# A Nanobody on Dynein Light Chain: Reading an Interface One Change at a Time

The target is dynein light chain from Digenea, a small protein that serves in motor complexes. The binder is a nanobody, numbered sequentially along its chain. All structures and binding effects here are computed with a structure prediction model; none is measured.

Target sequence: MPDVKALILSAEMDFDMQDEALQVAAEAVDRCTAPEEIPGYIKREFDNKHDAPWHCVVGKNFYSYFTYETDKFIFFTLRGKDFLLYKTPK

Starting binder sequence: QVQLQESGGGLVQAGGSLRLSCAASGTTYIIDSMGWYRQAPGKERELVAGILRSRRALYADSVKSRFTISRDNAKNTVYLQMNSLKPEDTAVYYCAAVVRRGSVQRYWGQGTQVTVSS

Predicted structure:
């Protein structure tokens, strides 16, 4: 298993789902050829495995403001990129 | 608003030590994480060390064993003890804090210069 260097910066999410977010993000970085594909990869995996709709932002310096469903938000850094992943209410 | 004030930077010879401090003010919200980043000329800003409210820490491989991050949750202050400094550690060091206020926001300090001479 590759050595994944990640730091959760802020989260309101079940621990199992946090682990999944880190793993899916690592997969996205490894498999996507273009960086702009990374957020879509992560969003699609979460939409398919969990109730939609999910949203993902990937970058190095961004401001955000959003509403998220209880226990469905994580903000983390991995491999030099910041990731924001959250679900909105239906 | 959240304000971050770094201190402790300066000039030091290789092999020496410095201790950086950063105090956060201007918020009643809990700070979920704090950390130190650095940026050398011509390079991208990189994570040096991060620390959660639980005091669990993560380090970049290049500073592991030489640097120690710690935090005082009551004072909203993060520290970076830098030992066995190398010229490659020369950079502007930035404090960061992540705060939740309806959504998540990361705040940055102004930076403190660390210069390690050979």

In the starting design, CDR3 does most of the work. Val98 and Val104 pack against the target's Leu9, Phe66, Phe73 and Phe75. Arg100 pairs with the target's Glu12, hydrogen-bonds to Ser10 and lies on Phe73, while Arg106 pairs with Asp82. Ser103 and Gln105 hydrogen-bond to the backbone of the target's Ser64, and Ser103 also touches Tyr65 and Phe66. From CDR1, Asp32 reaches Ser10 and Ser33 reaches the backbone of Leu9. From CDR2, Leu52 and Leu58 rest on Leu7. Framework residues Glu44 and Asp61 pair with the target's Lys60 and Lys5, though binder Lys64 sits near Lys5 with the same charge.

Each step tests mutations on the working design, the best found so far.

## Step 1: Ser33Lys

What happens to binding of the target when the binder carries Ser33Lys? It probably deteriorates, and the starting design remains the working design. Ser33, in CDR1, hydrogen-bonds to the backbone of the target's Leu9 and packs on that residue. With lysine the model finds no placement it trusts. A likely reason is that a long, charged chain suits this small, partly greasy contact poorly.

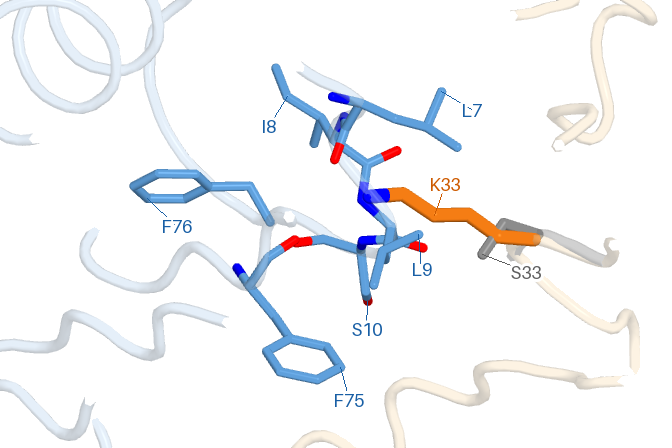
Ser33Lys laid onto the earlier design's pose, with the old side chain in gray, the new one in orange, and target residues including Leu7, Leu9 and Ser10 in blue. Only one of the repeated predictions is pictured each time, with dashes for its possible hydrogen bonds; some don't hold up in repeat predictions, and the text doesn't count them.

## Step 2: Leu52Val + Leu58Ile + Arg106Leu

Classify the effect of Leu52Val + Leu58Ile + Arg106Leu on interface affinity: enhancing, neutral, or detrimental? Detrimental, by prediction, so the working design is unchanged. The two CDR2 leucines both pack on the target's Leu7, and their replacements stay greasy. Arg106 in CDR3 pairs with Asp82, and leucine has no charge to do so. That loss may contribute, but the three mutations are not separated, and the predicted pose is unreliable.

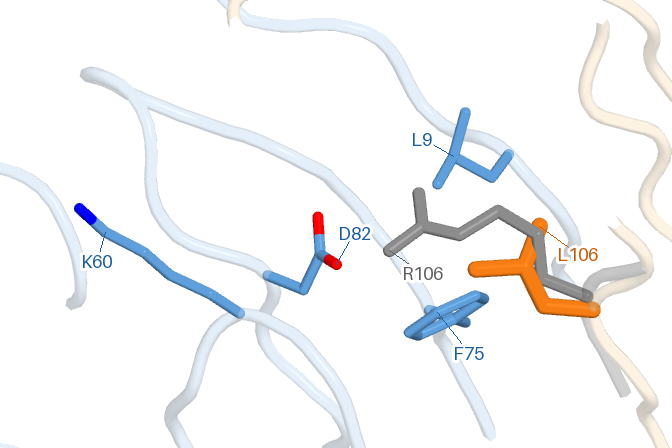
Arg106Leu laid onto the earlier design's pose, near the target's Asp82, Lys60, Leu9 and Phe75.

## Step 3: Arg100Met + Arg101Val + Val104Phe

Assess whether Arg100Met + Arg101Val + Val104Phe damages binding to the target. It does; binding is predicted to suffer, and the working design stands. All three sit in CDR3. Arg100 bonds to the target's Ser10 and Glu12 and covers Phe73; Arg101 only grazes Tyr65; Val104 packs among Phe66, Phe73 and Phe75. Methionine cannot replace the charge pairing with Glu12, which may hurt, though phenylalanine's extra bulk could matter too. No new contacts can be read with confidence.

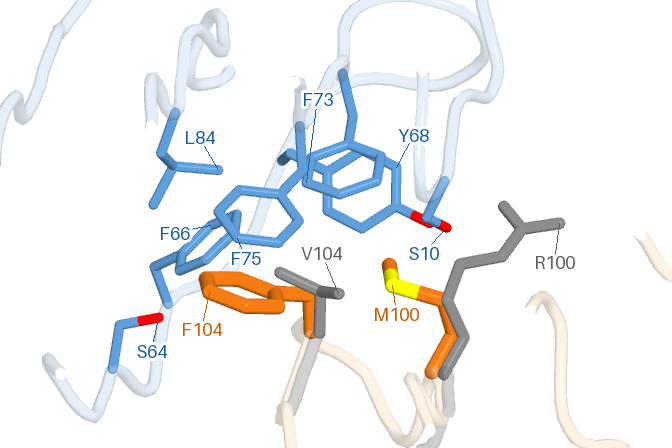
Val104Phe and Arg100Met beside target residues including Ser10, Phe66, Phe73 and Phe75.

## Step 4: Asp32Tyr + Gln105Tyr + Arg106Pro

How's binding affected by Asp32Tyr + Gln105Tyr + Arg106Pro? Negatively, according to the model, and the working design is kept. Asp32 hydrogen-bonds to the target's Ser10, Gln105 to the backbone of Ser64, and Arg106 pairs with Asp82. The replacements put three polar contacts at risk at once, and proline certainly cannot supply the positive charge. Which change costs most is unknown, since the new interface is not confidently modelled.

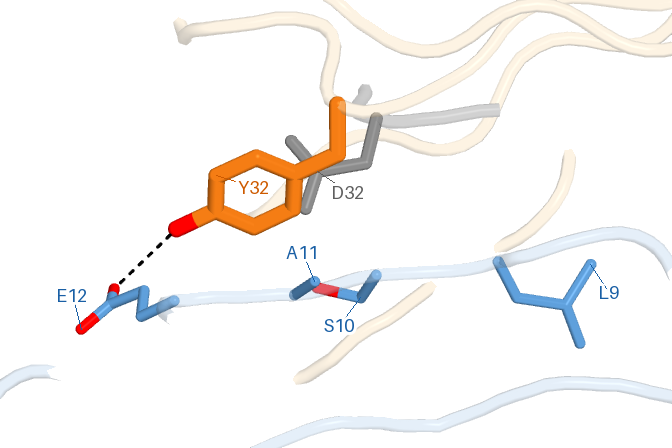
Asp32Tyr beside the target's Leu9, Ser10, Ala11 and Glu12.

## Step 5: Arg106Gly

Good or bad for binding: Arg106Gly? Bad, the prediction says, and the working design does not change. Here the mutation stands alone. Arg106 makes a salt bridge with the target's Asp82; glycine has no side chain with which to make one. Losing that charge pair is the plainest explanation, although the model offers no dependable pose to confirm it.

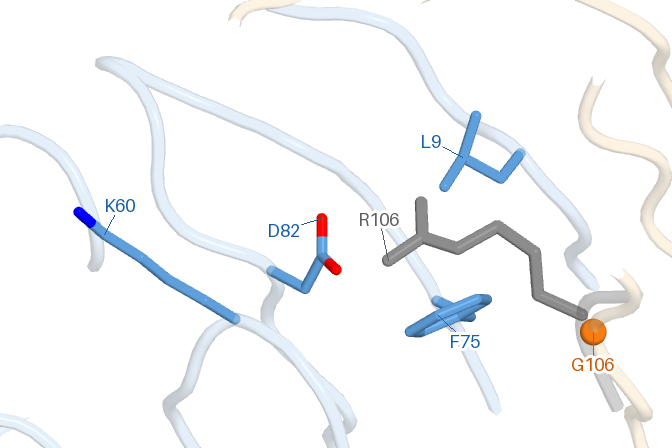
Arg106Gly laid onto the earlier design's pose, near the target's Asp82, Lys60, Leu9 and Phe75.

## Step 6: Gly50Ser + Val98Ile + Val104Ile

Give a verdict on Gly50Ser + Val98Ile + Val104Ile: tighter, looser, or same binding? Looser, as predicted, leaving the working design in place. Gly50 in CDR2 has only marginal contact with the target's Leu7. Val98 packs on Leu9 and Phe75, and Val104 on Phe66, Phe73 and Phe75. Isoleucine is just as greasy as valine but larger, so a tight fit may be disturbed. The uncertain pose leaves this open, and the serine cannot be ruled out.

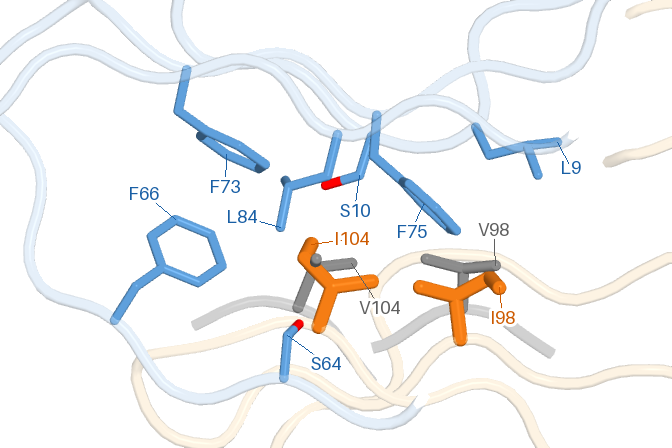
Val104Ile and Val98Ile beside target residues including Leu9, Phe66, Phe73 and Phe75.

## Step 7: Leu58Asp + Ser103Arg + Val104Leu

What happens to binding of the target when the binder carries Leu58Asp + Ser103Arg + Val104Leu? It probably deteriorates, and the working design holds. Leu58 packs on the target's Leu7, Ser103 bonds to the Ser64 backbone and touches Tyr65 and Phe66, and Val104 lies among the phenylalanines. Aspartate puts a charge where a greasy side chain meets a leucine, a plausible cost. The combination hides each mutation's share, and the model is unsure of the resulting contacts.

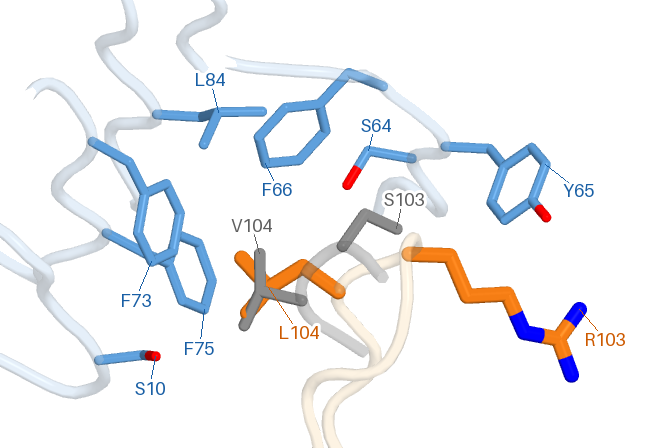
Val104Leu and Ser103Arg beside target residues including Ser64, Tyr65, Phe66 and Phe73.

## Step 8: Ser33Ala + Leu52Asn + Arg100Lys

Classify the effect of Ser33Ala + Leu52Asn + Arg100Lys on interface affinity: enhancing, neutral, or detrimental? Enhancing, and by a large predicted margin: all three mutations are carried forward in a new working design. Ala33 gives up the hydrogen bond but still packs on the target's Leu9. Asn52 stays on Leu7 and adds a hydrogen bond to the backbone of Ile8. Lys100 keeps the salt bridge with Glu12 and the packing on Phe73, exchanging the Ser10 bond for contact with Tyr68. Elsewhere, Leu58 gains Lys5 and Val104 loses Phe66. The new polar contacts may account for the gain, but no single mutation can claim it.

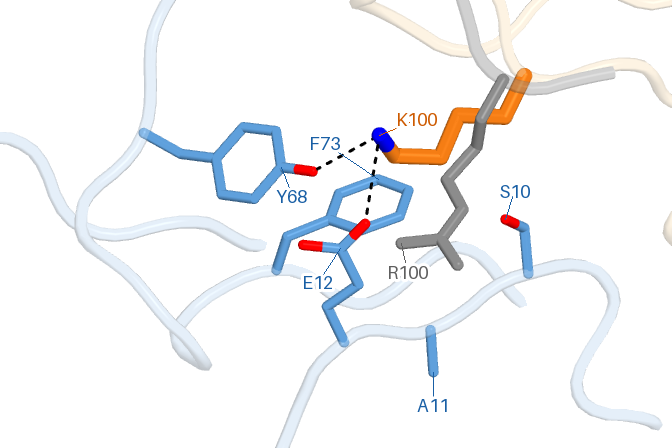
Arg100Lys beside the target's Ser10, Ala11, Glu12, Tyr68 and Phe73.

## Step 9: Val98Glu

Assess whether Val98Glu damages binding to the target. It does; binding is predicted to suffer badly, and the Step 8 design remains the working design. Val98 packs on the target's Leu9 and Phe75. Glutamate instead appears in a different pose, close to the like-charged Asp14 and hydrogen-bonded to the backbone of Phe15. A negative charge is probably ill suited to the greasy patch valine occupied.

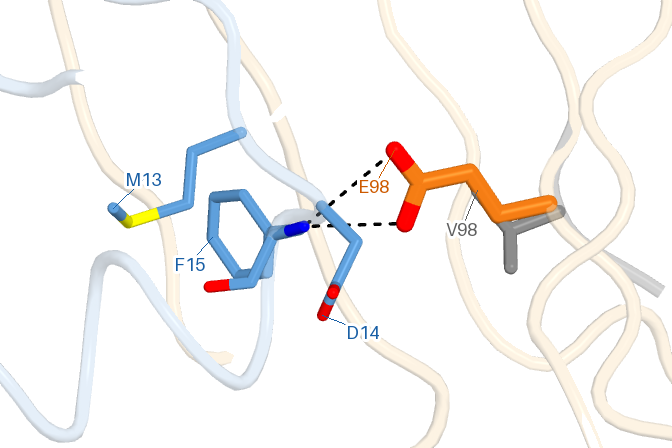
Val98Glu in its new pose with the old binder laid onto it, beside the target's Met13, Asp14 and Phe15.

## Step 10: Gln105Glu

How's binding affected by Gln105Glu? Negatively, in the model's estimate, so the working design stays put. Gln105 hydrogen-bonds to the backbone of the target's Ser64. Glutamate, similar in size but negatively charged, holds no lasting contact with the target. The lost bond likely matters more than the extra packing that Lys100 gains on Glu12.

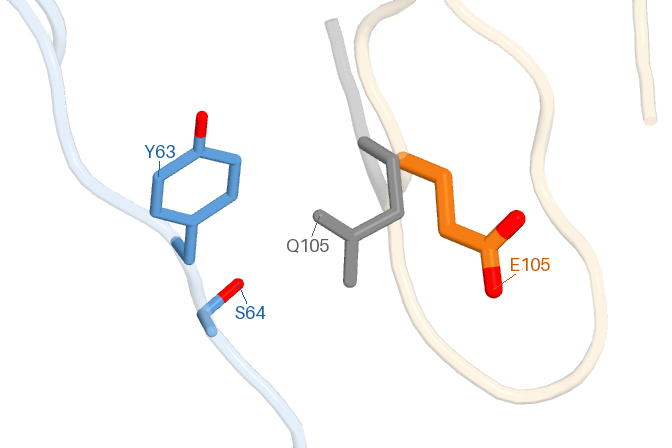
Gln105Glu beside the target's Tyr63 and Ser64.

## Step 11: Val98Phe + Lys100Asn + Arg106Ile

Good or bad for binding: Val98Phe + Lys100Asn + Arg106Ile? Bad, and predicted to be severely so; the working design is untouched. Val98 packs on the target's Leu9 and Phe75, Lys100 pairs with Glu12, and Arg106 pairs with Asp82. Asparagine and isoleucine are both uncharged, so losing two salt bridges together could explain much of the drop. Phenylalanine's part is unclear, and the modelled pose is too uncertain to settle it.

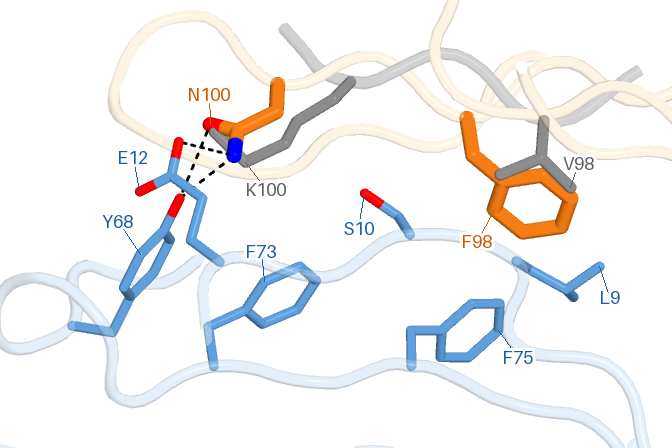
Lys100Asn and Val98Phe beside target residues including Leu9, Glu12, Phe73 and Phe75.

## Step 12: Arg106Lys

Give a verdict on Arg106Lys: tighter, looser, or same binding? Tighter, by prediction, and lysine at 106 joins the working design. Lys106 preserves the salt bridge with the target's Asp82, as its positive charge allows. Nearby, Lys100 now packs on Glu12 and Val104 regains Phe66. Those added contacts may explain why lysine does better than merely matching arginine.

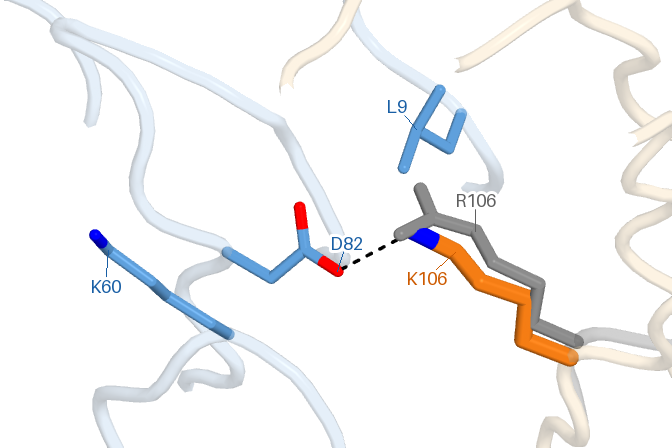
Arg106Lys beside the target's Leu9, Lys60 and Asp82.

## Step 13: Leu58Phe + Ser103Asp + Val104Phe

What happens to binding of the target when the binder carries Leu58Phe + Ser103Asp + Val104Phe? It probably deteriorates sharply, and the Step 12 design remains in force. Leu58 now packs on the target's Lys5, Ala6 and Leu7; Ser103 touches Tyr65 and Phe66; Val104 packs on three phenylalanines, and its backbone hydrogen-bonds to Ser64. Two bulky rings and a new charge may fit these settled contacts poorly. The blame cannot be divided, and no trustworthy pose emerges.

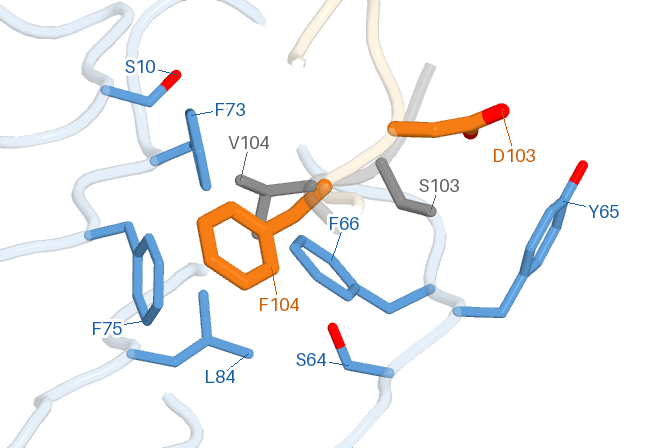
Val104Phe and Ser103Asp laid onto the earlier design's pose, near target residues including Ser64, Tyr65, Phe66 and Phe73.

## Step 14: Ile51Phe + Gly102Leu + Lys106Arg

Classify the effect of Ile51Phe + Gly102Leu + Lys106Arg on interface affinity: enhancing, neutral, or detrimental? Detrimental, with a large predicted loss, so the working design keeps its lysine at 106. Arg106 still pairs with the target's Asp82, Leu102 gains packing on Tyr65, and Leu47 gains Leu7. Phe51, like Ile51, only skims Leu7, while Asn52 stops packing there. These modest shifts do not explain so large a fall.

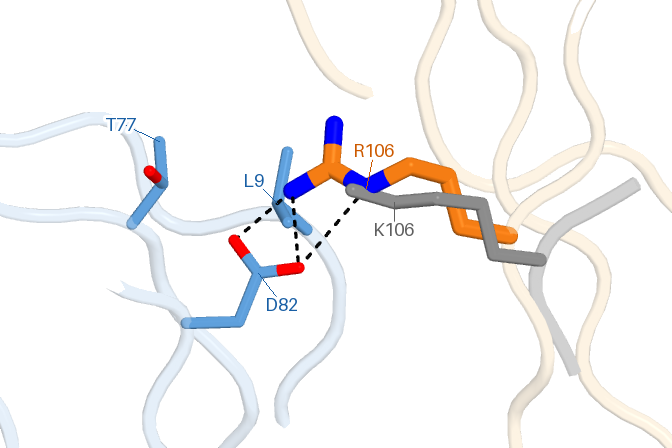
Lys106Arg beside the target's Leu9, Thr77 and Asp82.

## Step 15: Arg55Gly + Ala57Thr + Arg101Ser

Assess whether Arg55Gly + Ala57Thr + Arg101Ser damages binding to the target. It doesn't; binding is predicted to improve, and all three mutations enter the working design. Yet positions 55 and 101 have no stable target contact before or after, and position 57 only brushes the target's Leu7 either way. The contacts therefore do not explain the gain, nor show which mutation brings it.

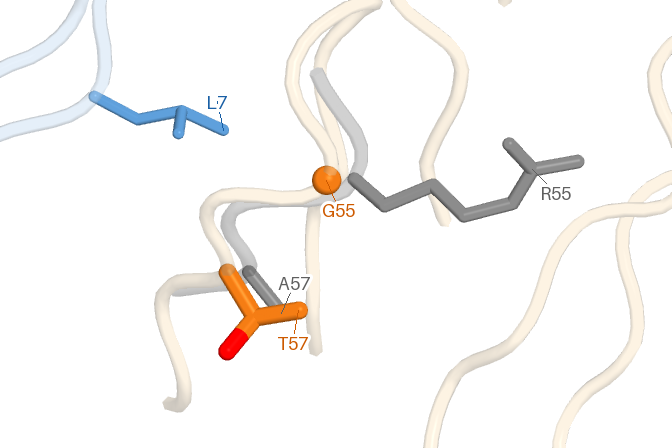
Ala57Thr and Arg55Gly beside the target's Leu7.

## Step 16: Asp32Glu

How's binding affected by Asp32Glu? It isn't, really, as far as the model can tell, and the working design retains aspartate. Glu32 makes the same hydrogen bond to the target's Ser10 and packs on it as before. Both side chains carry an acid group, which probably explains why one extra carbon in length makes little difference.

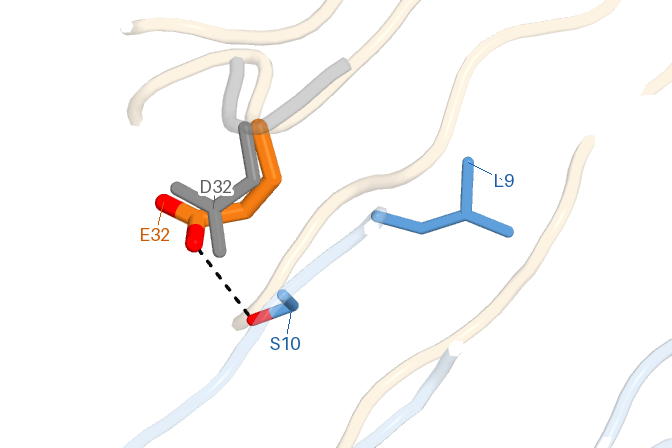
Asp32Glu beside the target's Leu9 and Ser10.

## Step 17: Asp32Gly + Leu58Pro + Gly102Arg

Good or bad for binding: Asp32Gly + Leu58Pro + Gly102Arg? Bad, with a steep predicted decline, and the working design carries on. Gly32 loses the contact with the target's Ser10, Pro58 keeps Leu7 but drops Lys5 and Ala6, and Gln105 loses its bond to the Ser64 backbone. Arg102 makes only glancing contact, and a new backbone bond from Ala33 to Leu9 does not compensate. Lost polar and greasy contacts together probably account for the fall, in unknown shares.

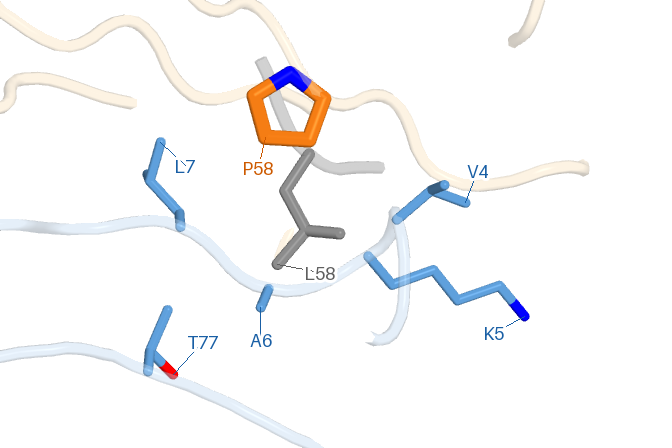
Leu58Pro beside the target's Val4, Lys5, Ala6, Leu7 and Thr77.

## Step 18: Lys100Tyr + Ser103Glu + Val104Ala

Give a verdict on Lys100Tyr + Ser103Glu + Val104Ala: tighter, looser, or same binding? Looser, and predicted to be much looser, so the working design persists. Lys100 pairs with the target's Glu12 and contacts Tyr68 and Phe73; Ser103 packs on Tyr65; Val104 fills space among Phe66, Phe73 and Phe75. Tyrosine lacks lysine's charge and alanine is smaller than valine, so both pairing and packing may suffer. The mutations are not separated, and the new pose is doubtful.

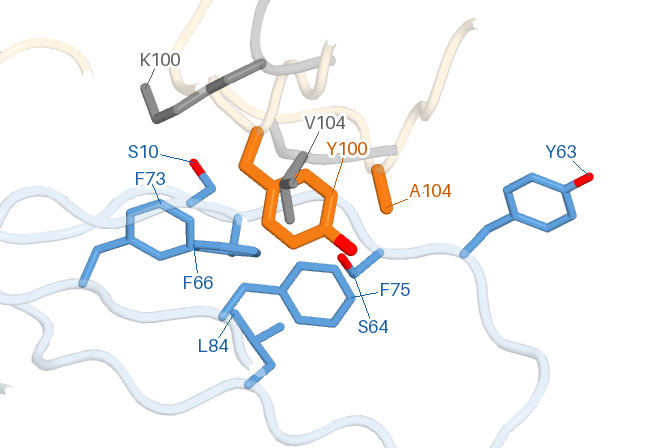
Lys100Tyr and Val104Ala beside target residues including Ser10, Phe66, Phe73 and Phe75.

## Step 19: Lys100His + Ser101Arg + Gln105Glu

What happens to binding of the target when the binder carries Lys100His + Ser101Arg + Gln105Glu? It probably deteriorates, and the working design is retained. His100 still bonds to the target's Tyr68 and packs on Glu12 and Phe73, but the salt bridge with Glu12 is gone. Arg101 finds no firm contact, and Glu105 loses the bond to the Ser64 backbone. Those two losses plausibly drive the result, though the test does not weigh them separately.

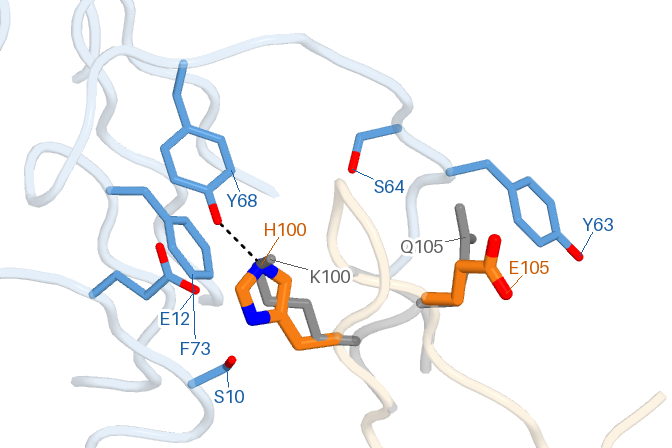
Lys100His and Gln105Glu beside target residues including Glu12, Ser64, Tyr68 and Phe73.

## The design that stands

The best design overall is the one from Step 15. It combines Ser33Ala, Leu52Asn, Arg55Gly, Ala57Thr, Arg100Lys, Arg101Ser and Arg106Lys, and is predicted to bind far better than the start, with a confidently modelled interface.

Final binder sequence: QVQLQESGGGLVQAGGSLRLSCAASGTTYIIDAMGWYRQAPGKERELVAGINRSGRTLYADSVKSRFTISRDNAKNTVYLQMNSLKPEDTAVYYCAAVVKSGSVQKYWGQGTQVTVSS

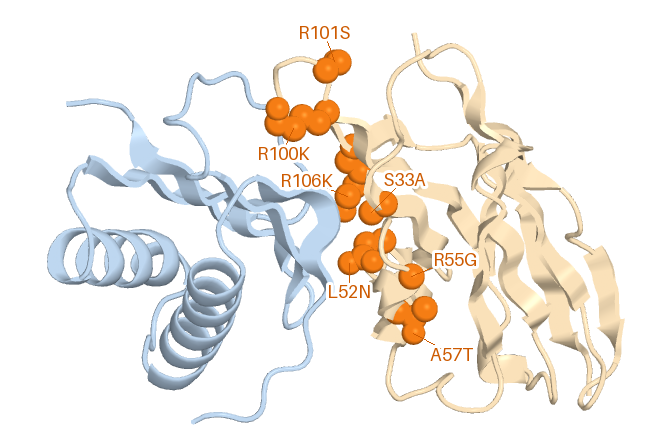
The whole final complex, with the target in pale blue, the binder in pale orange, and the side chains that differ from the start as orange spheres.

## What this target wants from a binder

The predictions favor a greasy CDR3 center flanked by charges. Valine at 98 and 104 suits the target's Leu9, Phe66, Phe73 and Phe75. Glutamate at 98 is strongly disfavored on its own; larger greasy residues at either position, and alanine at 104, appear only in losing combinations, so their individual costs remain open.

Around that center, position 106 needs a positive charge for Asp82. Lysine is preferred there, and glycine alone is worse. Lysine at 100 suits Glu12, Tyr68 and Phe73, though its benefit over arginine was never isolated. Glutamine at 105 should stay, since glutamate alone weakens predicted binding. Serine at 103 is the safer choice near Tyr65, as charged replacements occur only in losing groups.

At the edge, position 32 wants an acid for Ser10, and aspartate and glutamate serve equally well. Position 33 favors a small residue over lysine. Asparagine at 52 and leucine at 58 suit the strand around Leu7, with the evidence for both coming from combined mutations. The gain from changing 55, 57 and 101 together is a reminder that visible contacts do not explain everything.

What to avoid, on these predictions, is a negative charge in the greasy center, the loss of positive charge opposite Asp82, and, more tentatively, extra bulk where valine already fits.